User: The target is a HicB family toxin-antitoxin system protein from Actinomycetes, possibly a single domain of it.

Target sequence: MTDFTARVVRDGKFWFITVDGVDGATQARTVREIEPMARDYISIMLGLPESEIMLATHIQLPAGAQAHLDRMAALRRESARAQTEAAEESRSAARELKASGLTTREVGSLMGVSHQRAHQLLSA

Starting minibinder sequence: MSADEIARKALAELLGVPADEVPSPLRQREMQRNFRQRLRELAEQSGDPGYLRRKLAEAQAKLEENDPDSYFASNLRGKIEIIEELIAE

The two are predicted to dock like this:
């Protein structure tokens, strides 16, 4: 089994395909066709049976789309981080209220949460 | 305008479709040339007088196993034509 990497870029409504270590190029119309087109190409250019070809594909997205995906991922990480910080601040607030002499029910009332939720915050 | 863009526009006009719906004609021509040259080399290296006919049979079998409207099938038909031309030489 020989490993190959196909590098794929958009070209109009087609996908242009090159393969590391193999001269020339091929193309496909749909994403689903990328693997069979690349496999057939490698087989012919190197004289290998298709069964001996292990293929990984790397599809290069348009720069604008990639930038939006990168920003989306960054925003999702920020949201997750903010949620974690808010939870820690809630626990800290509950502990300070309890330390000031309030009952668990009073802590819940002041924080706008149920008694059960206040108990959970204080148990962490 | 690049030579590829000029050729793509001309082919699109001939086919009556938008330019982005045709493959690059220059890349397509280069791919066909490379395939023909490489297949000729492999046939010579094999020393097998039945090499090209075996490759023709393989391509025909793949064609029957695939969606005839797919680009993969269209590409196979082009390869079959090239193999047939090489056999006729």
């Amino acid at each position: 089994m020989t490993d190959f990497t196909a590098r794929v870029v958009r070209d109009g409504k087609f996908w242009f395909i090159t393969v590391d270590g193999v001269d020339g190029a091929t193309q496909a119309r749909t994403v689903r066709e990328i693997e069979p087109m690349a496999r057939d190409y490698i087989s012919i250019m190197l004289g290998l049976p298709e069964s001996e070809i292990m293929l990984a594909t790397h599809i290069q997205l348009p720069a604008g789309a990639q930038a939006h995906l990168d920003r989306m991922a960054a925003l999702r990480r920020e949201s997750a981080r903010a949620q974690t910080e808010a939870a820690e601040e809630s626990r800290s607030a509950a502990r300070e209220l309890k330390a000031s002499g309030l009952t668990t029910r009073e802590v819940g009332s002041l924080m706008g949460v149920s008694h059960q939720r206040a108990h959970q915050l204080l148990s962490a | 305008m690049s030579a590829d863009e000029i050729a793509r526009k001309a082919l699109a006009e001939l086919l009556g479709v938008p330019a982005d719906e045709v493959p690059s004609p220059l890349r397509q021509r280069e791919m066909q040339r490379n395939f023909r040259q490489r297949l000729r080399e492999l046939a010579e290296q094999s020393g097998d007088p039945g090499y090209l006919r075996r490759k023709l049979a393989e391509a025909q079998a793949k064609l029957e196993e695939n969606d005839p409207d797919s680009y993969f099938a269209s590409n196979l038909r082009g390869k079959i034509e090239i193999i047939e031309e090489l056999i006729a030489e």

Model: All structures and binding outcomes here are predictions from modelled target–binder complexes, not measurements.

User: What does tryptophan in place of the binder's Phe72, in helix 4, do?

Model: Predicted binding is essentially unchanged, so the starting design remains the incumbent. Phe72 packs against the target's Pro36 and Met37 and makes a backbone hydrogen bond to Glu33. Tryptophan keeps these and also rests against Glu33 and Asp40, while binder Lys79 leaves target Ile44. Extra ring area brings no net benefit.

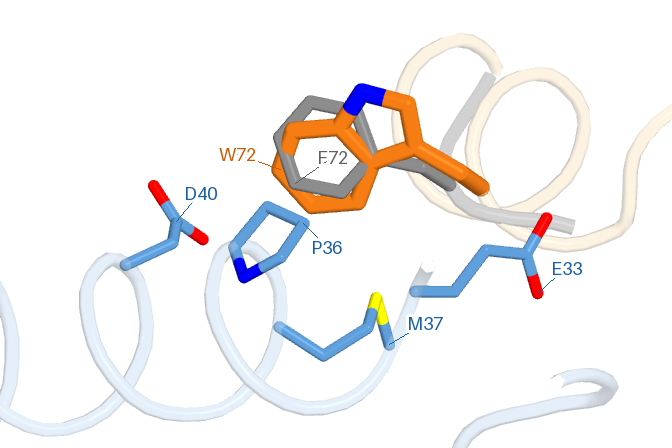
Tryptophan in place of Phe72 near target Glu33, Pro36, Met37 and Asp40, with the old side chain gray, the new one orange and target residues blue. These views use one predicted model apiece and draw its polar contacts as dashes; the text goes by what most predictions agree on, which may be fewer bonds.

User: What about tyrosine in place of Arg38, histidine in place of Lys62 and glutamate in place of Tyr71, together?

Model: This mutant is a far poorer predicted binder, with no reliable placement on the target. In the incumbent, Arg38 hydrogen-bonds to the backbone of target Met45, and Lys62 forms salt bridges with Asp40 and Glu50. Tyr71 lies against the target's Phe14, Gln27, Ala28, Arg29 and Met37. Any of these replacements could be responsible.

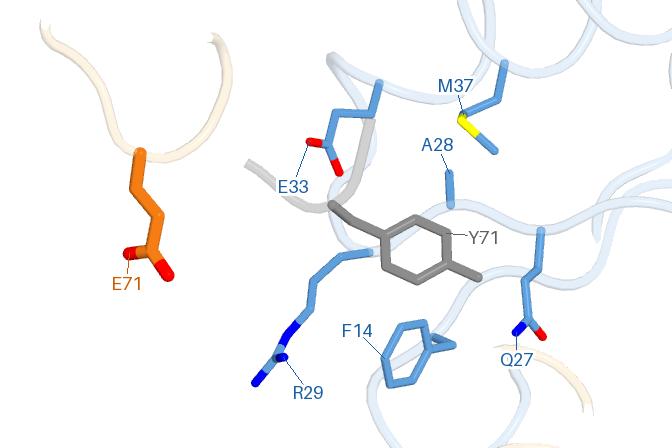
Glutamate in place of Tyr71, overlaid on the incumbent's pose, with target Phe14, Gln27, Arg29 and Met37.

User: And asparagine in place of Arg27, leucine in place of Phe72 and valine in place of Asn75?

Model: Predicted binding is much weaker, and the complex is uncertain. Binder Arg27 normally pairs with target Asp11 and leans on Phe16, a role that short, neutral asparagine is unlikely to fill. Binder Phe72 and Asn75 both cover target Met37. The mutant disturbs both patches, so their shares can't be separated.

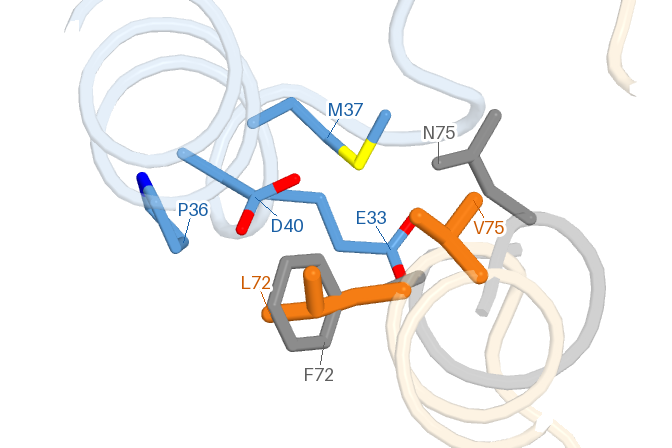
Leucine in place of Phe72 and valine in place of Asn75, near target Pro36 and Met37.

User: How does phenylalanine in place of Lys62, in helix 3, fare alone?

Model: Predicted binding is sharply reduced, and no dependable pose emerges. Lysine's positive charge serves the target's Asp40 and Glu50. Phenylalanine offers these carboxylates only a nonpolar ring, which suggests that the salt bridges help anchor the binder.

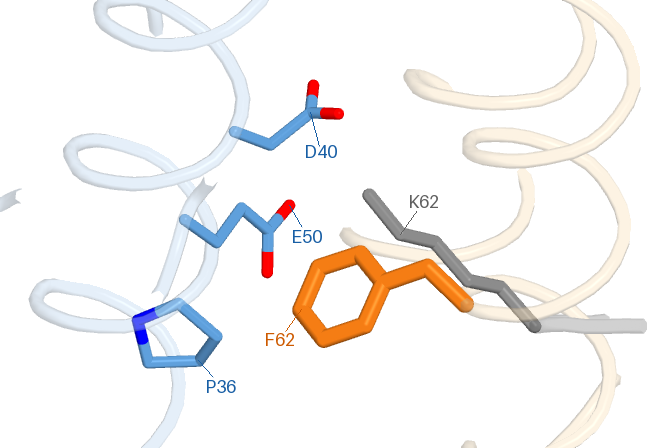
Phenylalanine in place of Lys62, with target Pro36, Asp40 and Glu50.

User: What happens with glutamine in place of Met31, in helix 2?

Model: The mutant is level with the incumbent by the score and isn't kept. Methionine lies across the target's Ala25, Thr26 and Gln27. Glutamine still touches Ala25 and hydrogen-bonds to its backbone and to Gln27. The new polar contacts seem merely to offset the lost packing.

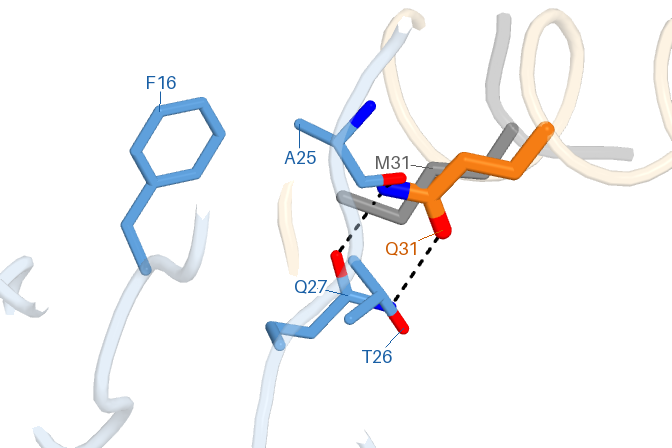
Glutamine in place of Met31, beside target Ala25, Thr26 and Gln27.

User: And tyrosine in place of Asp20?

Model: Predicted binding stays about the same, as does the incumbent. Either residue touches the target's Gly12 and Lys13 and makes a backbone-to-backbone hydrogen bond with Lys13. That bond needs no particular side chain, which may explain the tolerance. Binder Lys79 again loses touch with target Ile44.

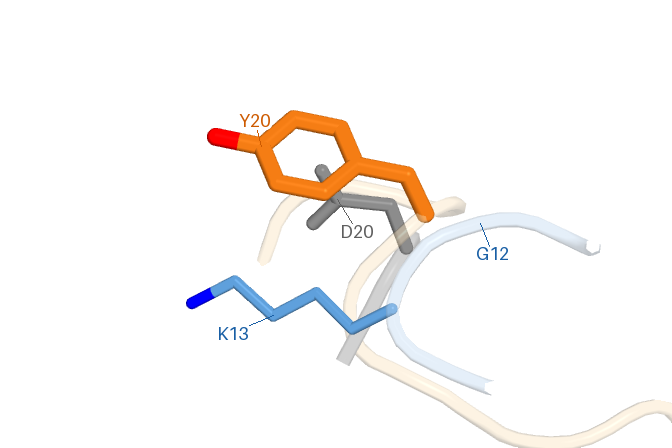
Tyrosine in place of Asp20, beside target Gly12 and Lys13.

User: What does tyrosine in place of Lys62 give?

Model: It gives a much poorer predicted binder, for which no trustworthy pose is found. A hydroxyl can donate a hydrogen bond, but it lacks the charge that lysine presents to the target's Asp40 and Glu50. As with phenylalanine, the likely problem is lost charge, ring bulk or both.

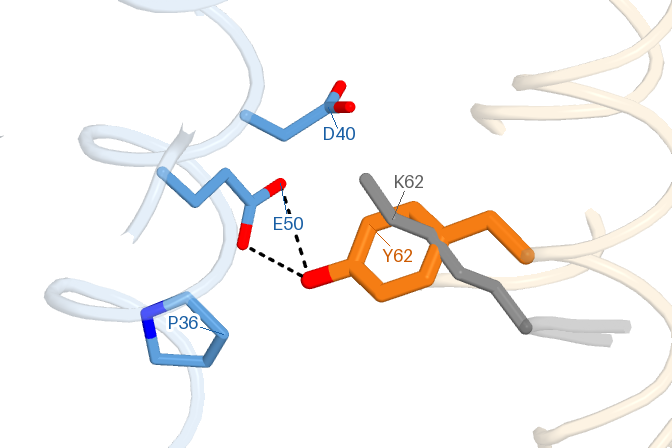
Tyrosine in place of Lys62, with target Pro36, Asp40 and Glu50.

User: How about tyrosine in place of Phe72?

Model: Predicted binding is much stronger, and this mutant becomes the incumbent. Tyrosine retains phenylalanine's contacts, packs additionally against target Glu33 and Asp40, and hydrogen-bonds to Asp40. Tryptophan covers the same residues without that bond, so the hydroxyl is the likely advantage. Binder Arg38 and Leu39 also engage target Ile44 as Lys79 withdraws from it.

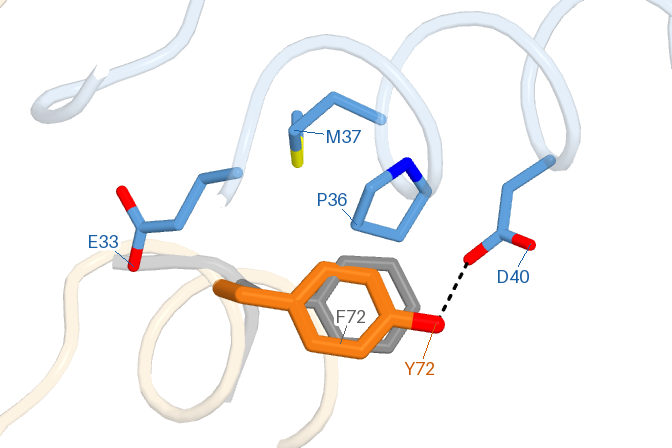
Tyrosine in place of Phe72, with target Glu33, Pro36, Met37 and Asp40.

User: What follows from tyrosine in place of Arg8, in helix 1?

Model: Predicted binding is about unchanged, and the Tyr72 design stays the incumbent. Arginine's salt bridge to target Asp11 disappears, and tyrosine finds no lasting partner. The binder shifts, giving up the Asp20 backbone bond and Glu21 salt bridge to target Lys13. This edge of the interface appears dispensable.

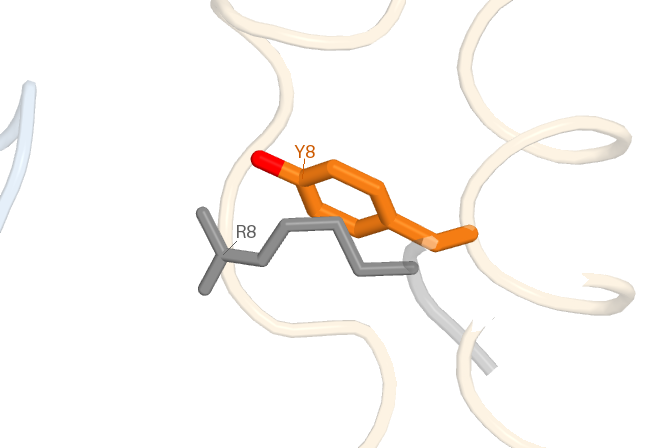
Tyrosine in place of Arg8, with the two binders overlaid and no target residue near enough to draw.

User: And alanine in place of Ser24, in helix 2?

Model: The mutant is far inferior by the score. Serine only grazes target Gln27, and alanine only brushes Phe16 and Ala25, but the binder moves. Its Leu11 and Pro25 meet target Phe16, while its Arg8 and Asp20 leave Asp11 and Lys13. The previous mutant tolerates similar losses, so the contacts don't readily explain this drop.

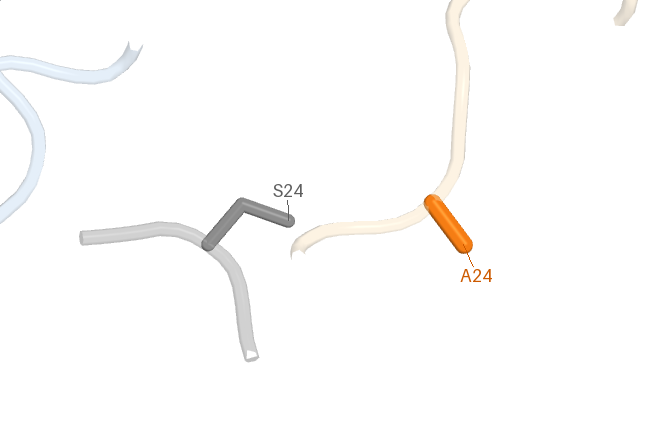
Alanine in place of Ser24, with the two binders overlaid and no target residue near enough to draw.

User: What does glutamine in place of Arg38 do?

Model: Predicted binding is far weaker, and the binder has no convincing placement. In the incumbent, Arg38 reaches from helix 2 to pack against the target's Ile44 and Met45 and hydrogen-bond to their backbones. Arginine is well suited to capping carbonyls at a helix end, and glutamine probably lacks the reach and charge.

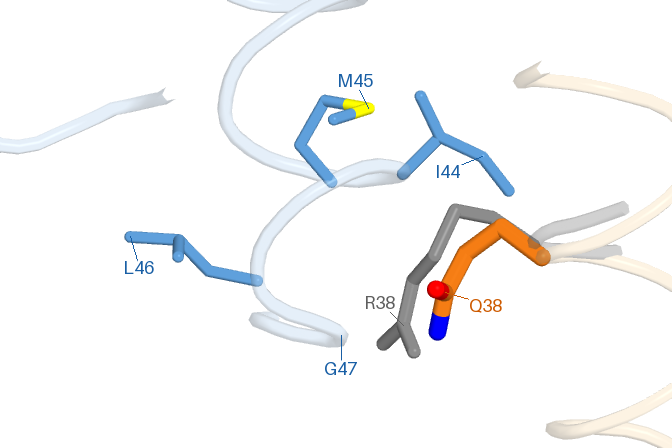
Glutamine in place of Arg38, overlaid on the incumbent's pose, with target Ile44, Met45, Leu46 and Gly47.

User: What about serine in place of Pro23, valine in place of Tyr51 and methionine in place of Tyr72?

Model: Together they make a much poorer predicted binder. Ser23 keeps proline's contact with target Phe14 and adds a hydrogen bond to Gln27, while neither residue at binder position 51 steadily touches the target. Met72 loses the hydrogen bonds to target Asp40 and Glu33, and binder Leu39 and Leu42 leave target Ile44 and Gly47. Losing Tyr72 is a plausible cause, though it isn't isolated.

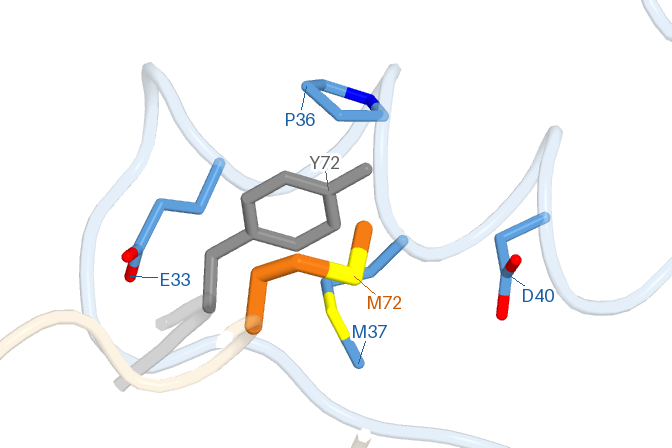
Methionine in place of Tyr72, with target Glu33, Pro36, Met37 and Asp40.

User: And isoleucine in place of Leu39?

Model: Predicted binding shows no real change, so leucine stays. Both side chains pack against target Ile44. They are equally large and similarly hydrophobic, and this contact seems indifferent to where the chain branches.

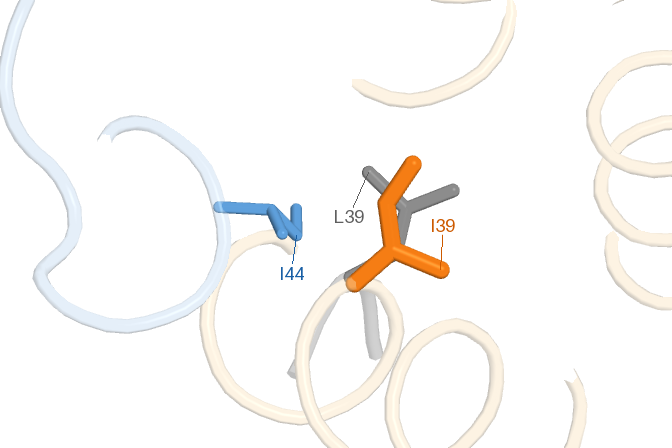
Isoleucine in place of Leu39, beside target Ile44.

User: How does glutamate in place of Met31 fare?

Model: Predicted binding is improved, making this the new incumbent. Methionine here packs against target Thr26 and Gln27, whereas glutamate both touches and hydrogen-bonds to Thr26. Binder Ser24 gains a backbone bond to target Gln27, and Asn34 meets target Met45. Meanwhile binder Gln28 and Lys79 lose their bonds to target Gln27 and Asp40. Glutamine's hydrogen bonds bring no gain in the starting design, so the charge or the Thr26 partner may be what matters.

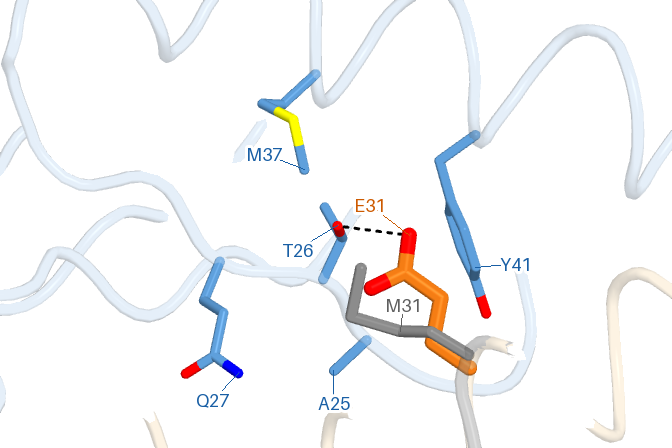
Glutamate in place of Met31, with target Thr26, Gln27, Met37 and Tyr41.

User: What comes of alanine in place of Ser24, valine in place of Pro25 and leucine in place of Gln32?

Model: The mutant is superior by the score, and all three replacements enter the incumbent. Ala24 keeps the backbone bond to target Gln27 and adds packing against Phe14. Binder positions 25 and 32 have no steady target contact before or after, so they may act through the binder's own shape. Binder Arg27 gains a hydrogen bond to target Gln27, while Arg8 and Asp20 release target Asp11 and Lys13. Alanine alone is harmful in the earlier design, so its effect seems to depend on context, and no single replacement earns the credit.

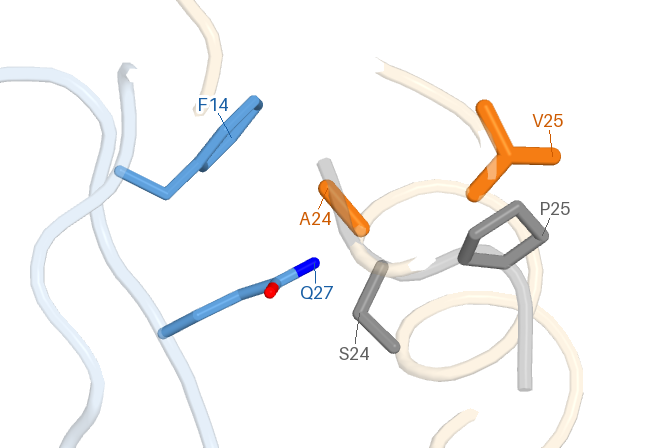
Alanine in place of Ser24 and valine in place of Pro25, near target Phe14 and Gln27.

User: And tyrosine in place of Leu76, in helix 4?

Model: Predicted binding is greatly reduced. Leucine hardly reaches target Asp40, whereas tyrosine packs against it and forms a hydrogen bond. However, binder Arg38 and Leu39 lose their hold on target Ile44. The larger ring may pry that region apart, costing more than the new bond supplies.

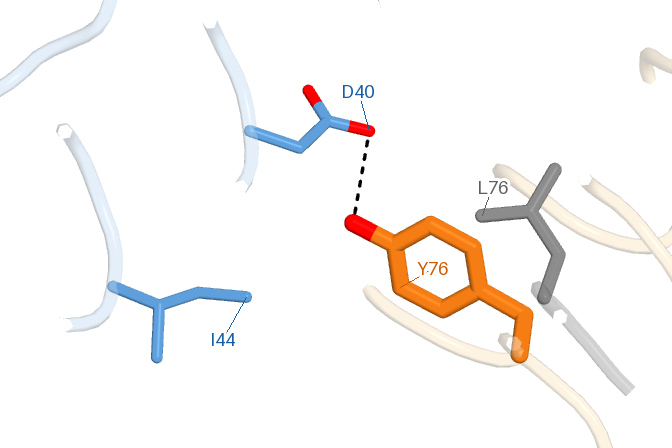
Tyrosine in place of Leu76, with target Asp40 and Ile44.

User: What does leucine in place of Tyr72 do?

Model: Predicted binding is weaker. Leucine preserves the backbone bond to target Glu33 and the packing against Glu33, Pro36 and Met37, but it neither touches nor hydrogen-bonds to Asp40. Binder Lys79 regains its salt bridge to Asp40, apparently without compensating. This supports a role for tyrosine's reach and hydroxyl.

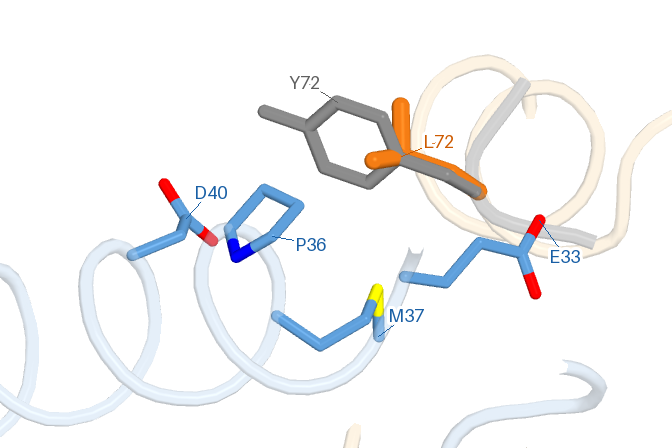
Leucine in place of Tyr72, with target Glu33, Pro36, Met37 and Asp40.

User: How about leucine in place of Ala24, leucine in place of Glu31 and valine in place of Leu42?

Model: This is a far poorer predicted binder. Leu24 adds packing against target Gln27, but Leu31 can't hydrogen-bond to target Thr26, and the shorter Val42 leaves target Ile44 and only skims Gly47. Binder Leu39 also loses target Ile44, Tyr71 loses Phe14, and Tyr72 loses its bond to Asp40. New contacts, including binder Glu21 with target Arg29, don't appear to offset this, and the blame can't be assigned to one replacement.

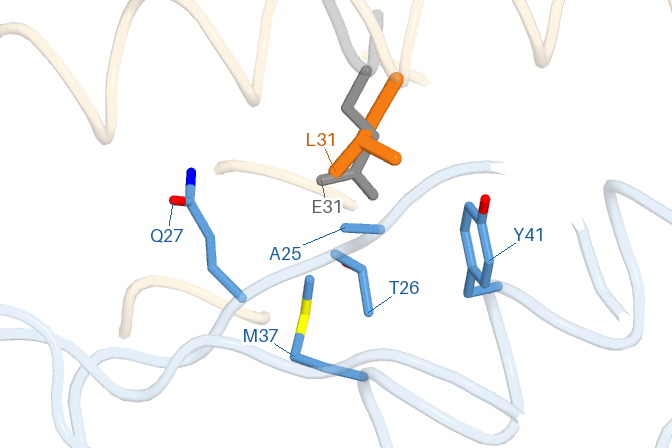
Leucine in place of Glu31, with target Thr26, Gln27, Met37 and Tyr41.

User: Which design is best overall?

Model: The incumbent, carrying Ala24, Val25, Glu31, Leu32 and Tyr72. Its predicted binding is much stronger than the starting design's, and its interface is modelled with confidence.

Final sequence: MSADEIARKALAELLGVPADEVPAVLRQREELRNFRQRLRELAEQSGDPGYLRRKLAEAQAKLEENDPDSYYASNLRGKIEIIEELIAE

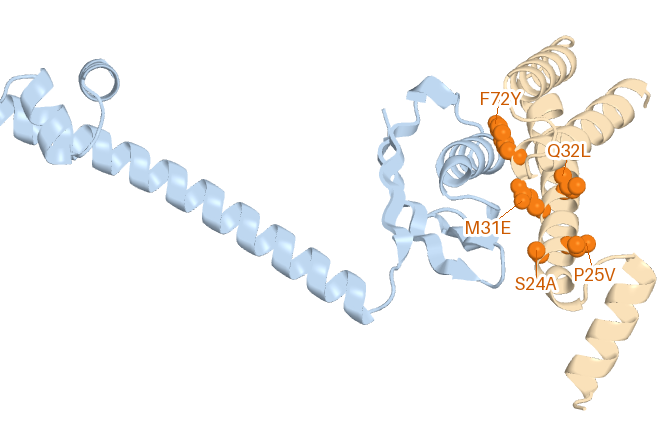
The final complex, with the target pale blue, the binder pale orange and side chains that differ from the start as orange spheres.

User: What does this target want from a binder?

Model: Along the target's Glu33 to Asp40, the predictions favor a tyrosine at binder position 72, packing against Pro36 and Met37 while hydrogen-bonding to Asp40. They also favor lysine at 62, facing the target's Asp40 and Glu50. Around target Ile44 and Met45, they favor arginine at 38 to bond with the backbone, supported by hydrophobic residues at 35, 39 and 42. Leucine and isoleucine serve equally at 39.

On the target's strands, they favor glutamate at binder position 31 for Thr26. The best design also sets Ala24 against target Phe14, Arg27 against target Asp11 and Phe16, and Tyr71 between target Phe14 and Met37, although Arg27 and Tyr71 are never replaced alone. Ala24 is supported only in the company of Glu31, Val25 and Leu32. Binder positions 8 and 20 look permissive.

The predictions argue against aromatic rings at 62, glutamine at 38, leucine at 72 and tyrosine at 76. A new hydrogen bond seems a poor trade when it loosens the binder's grip on target Ile44.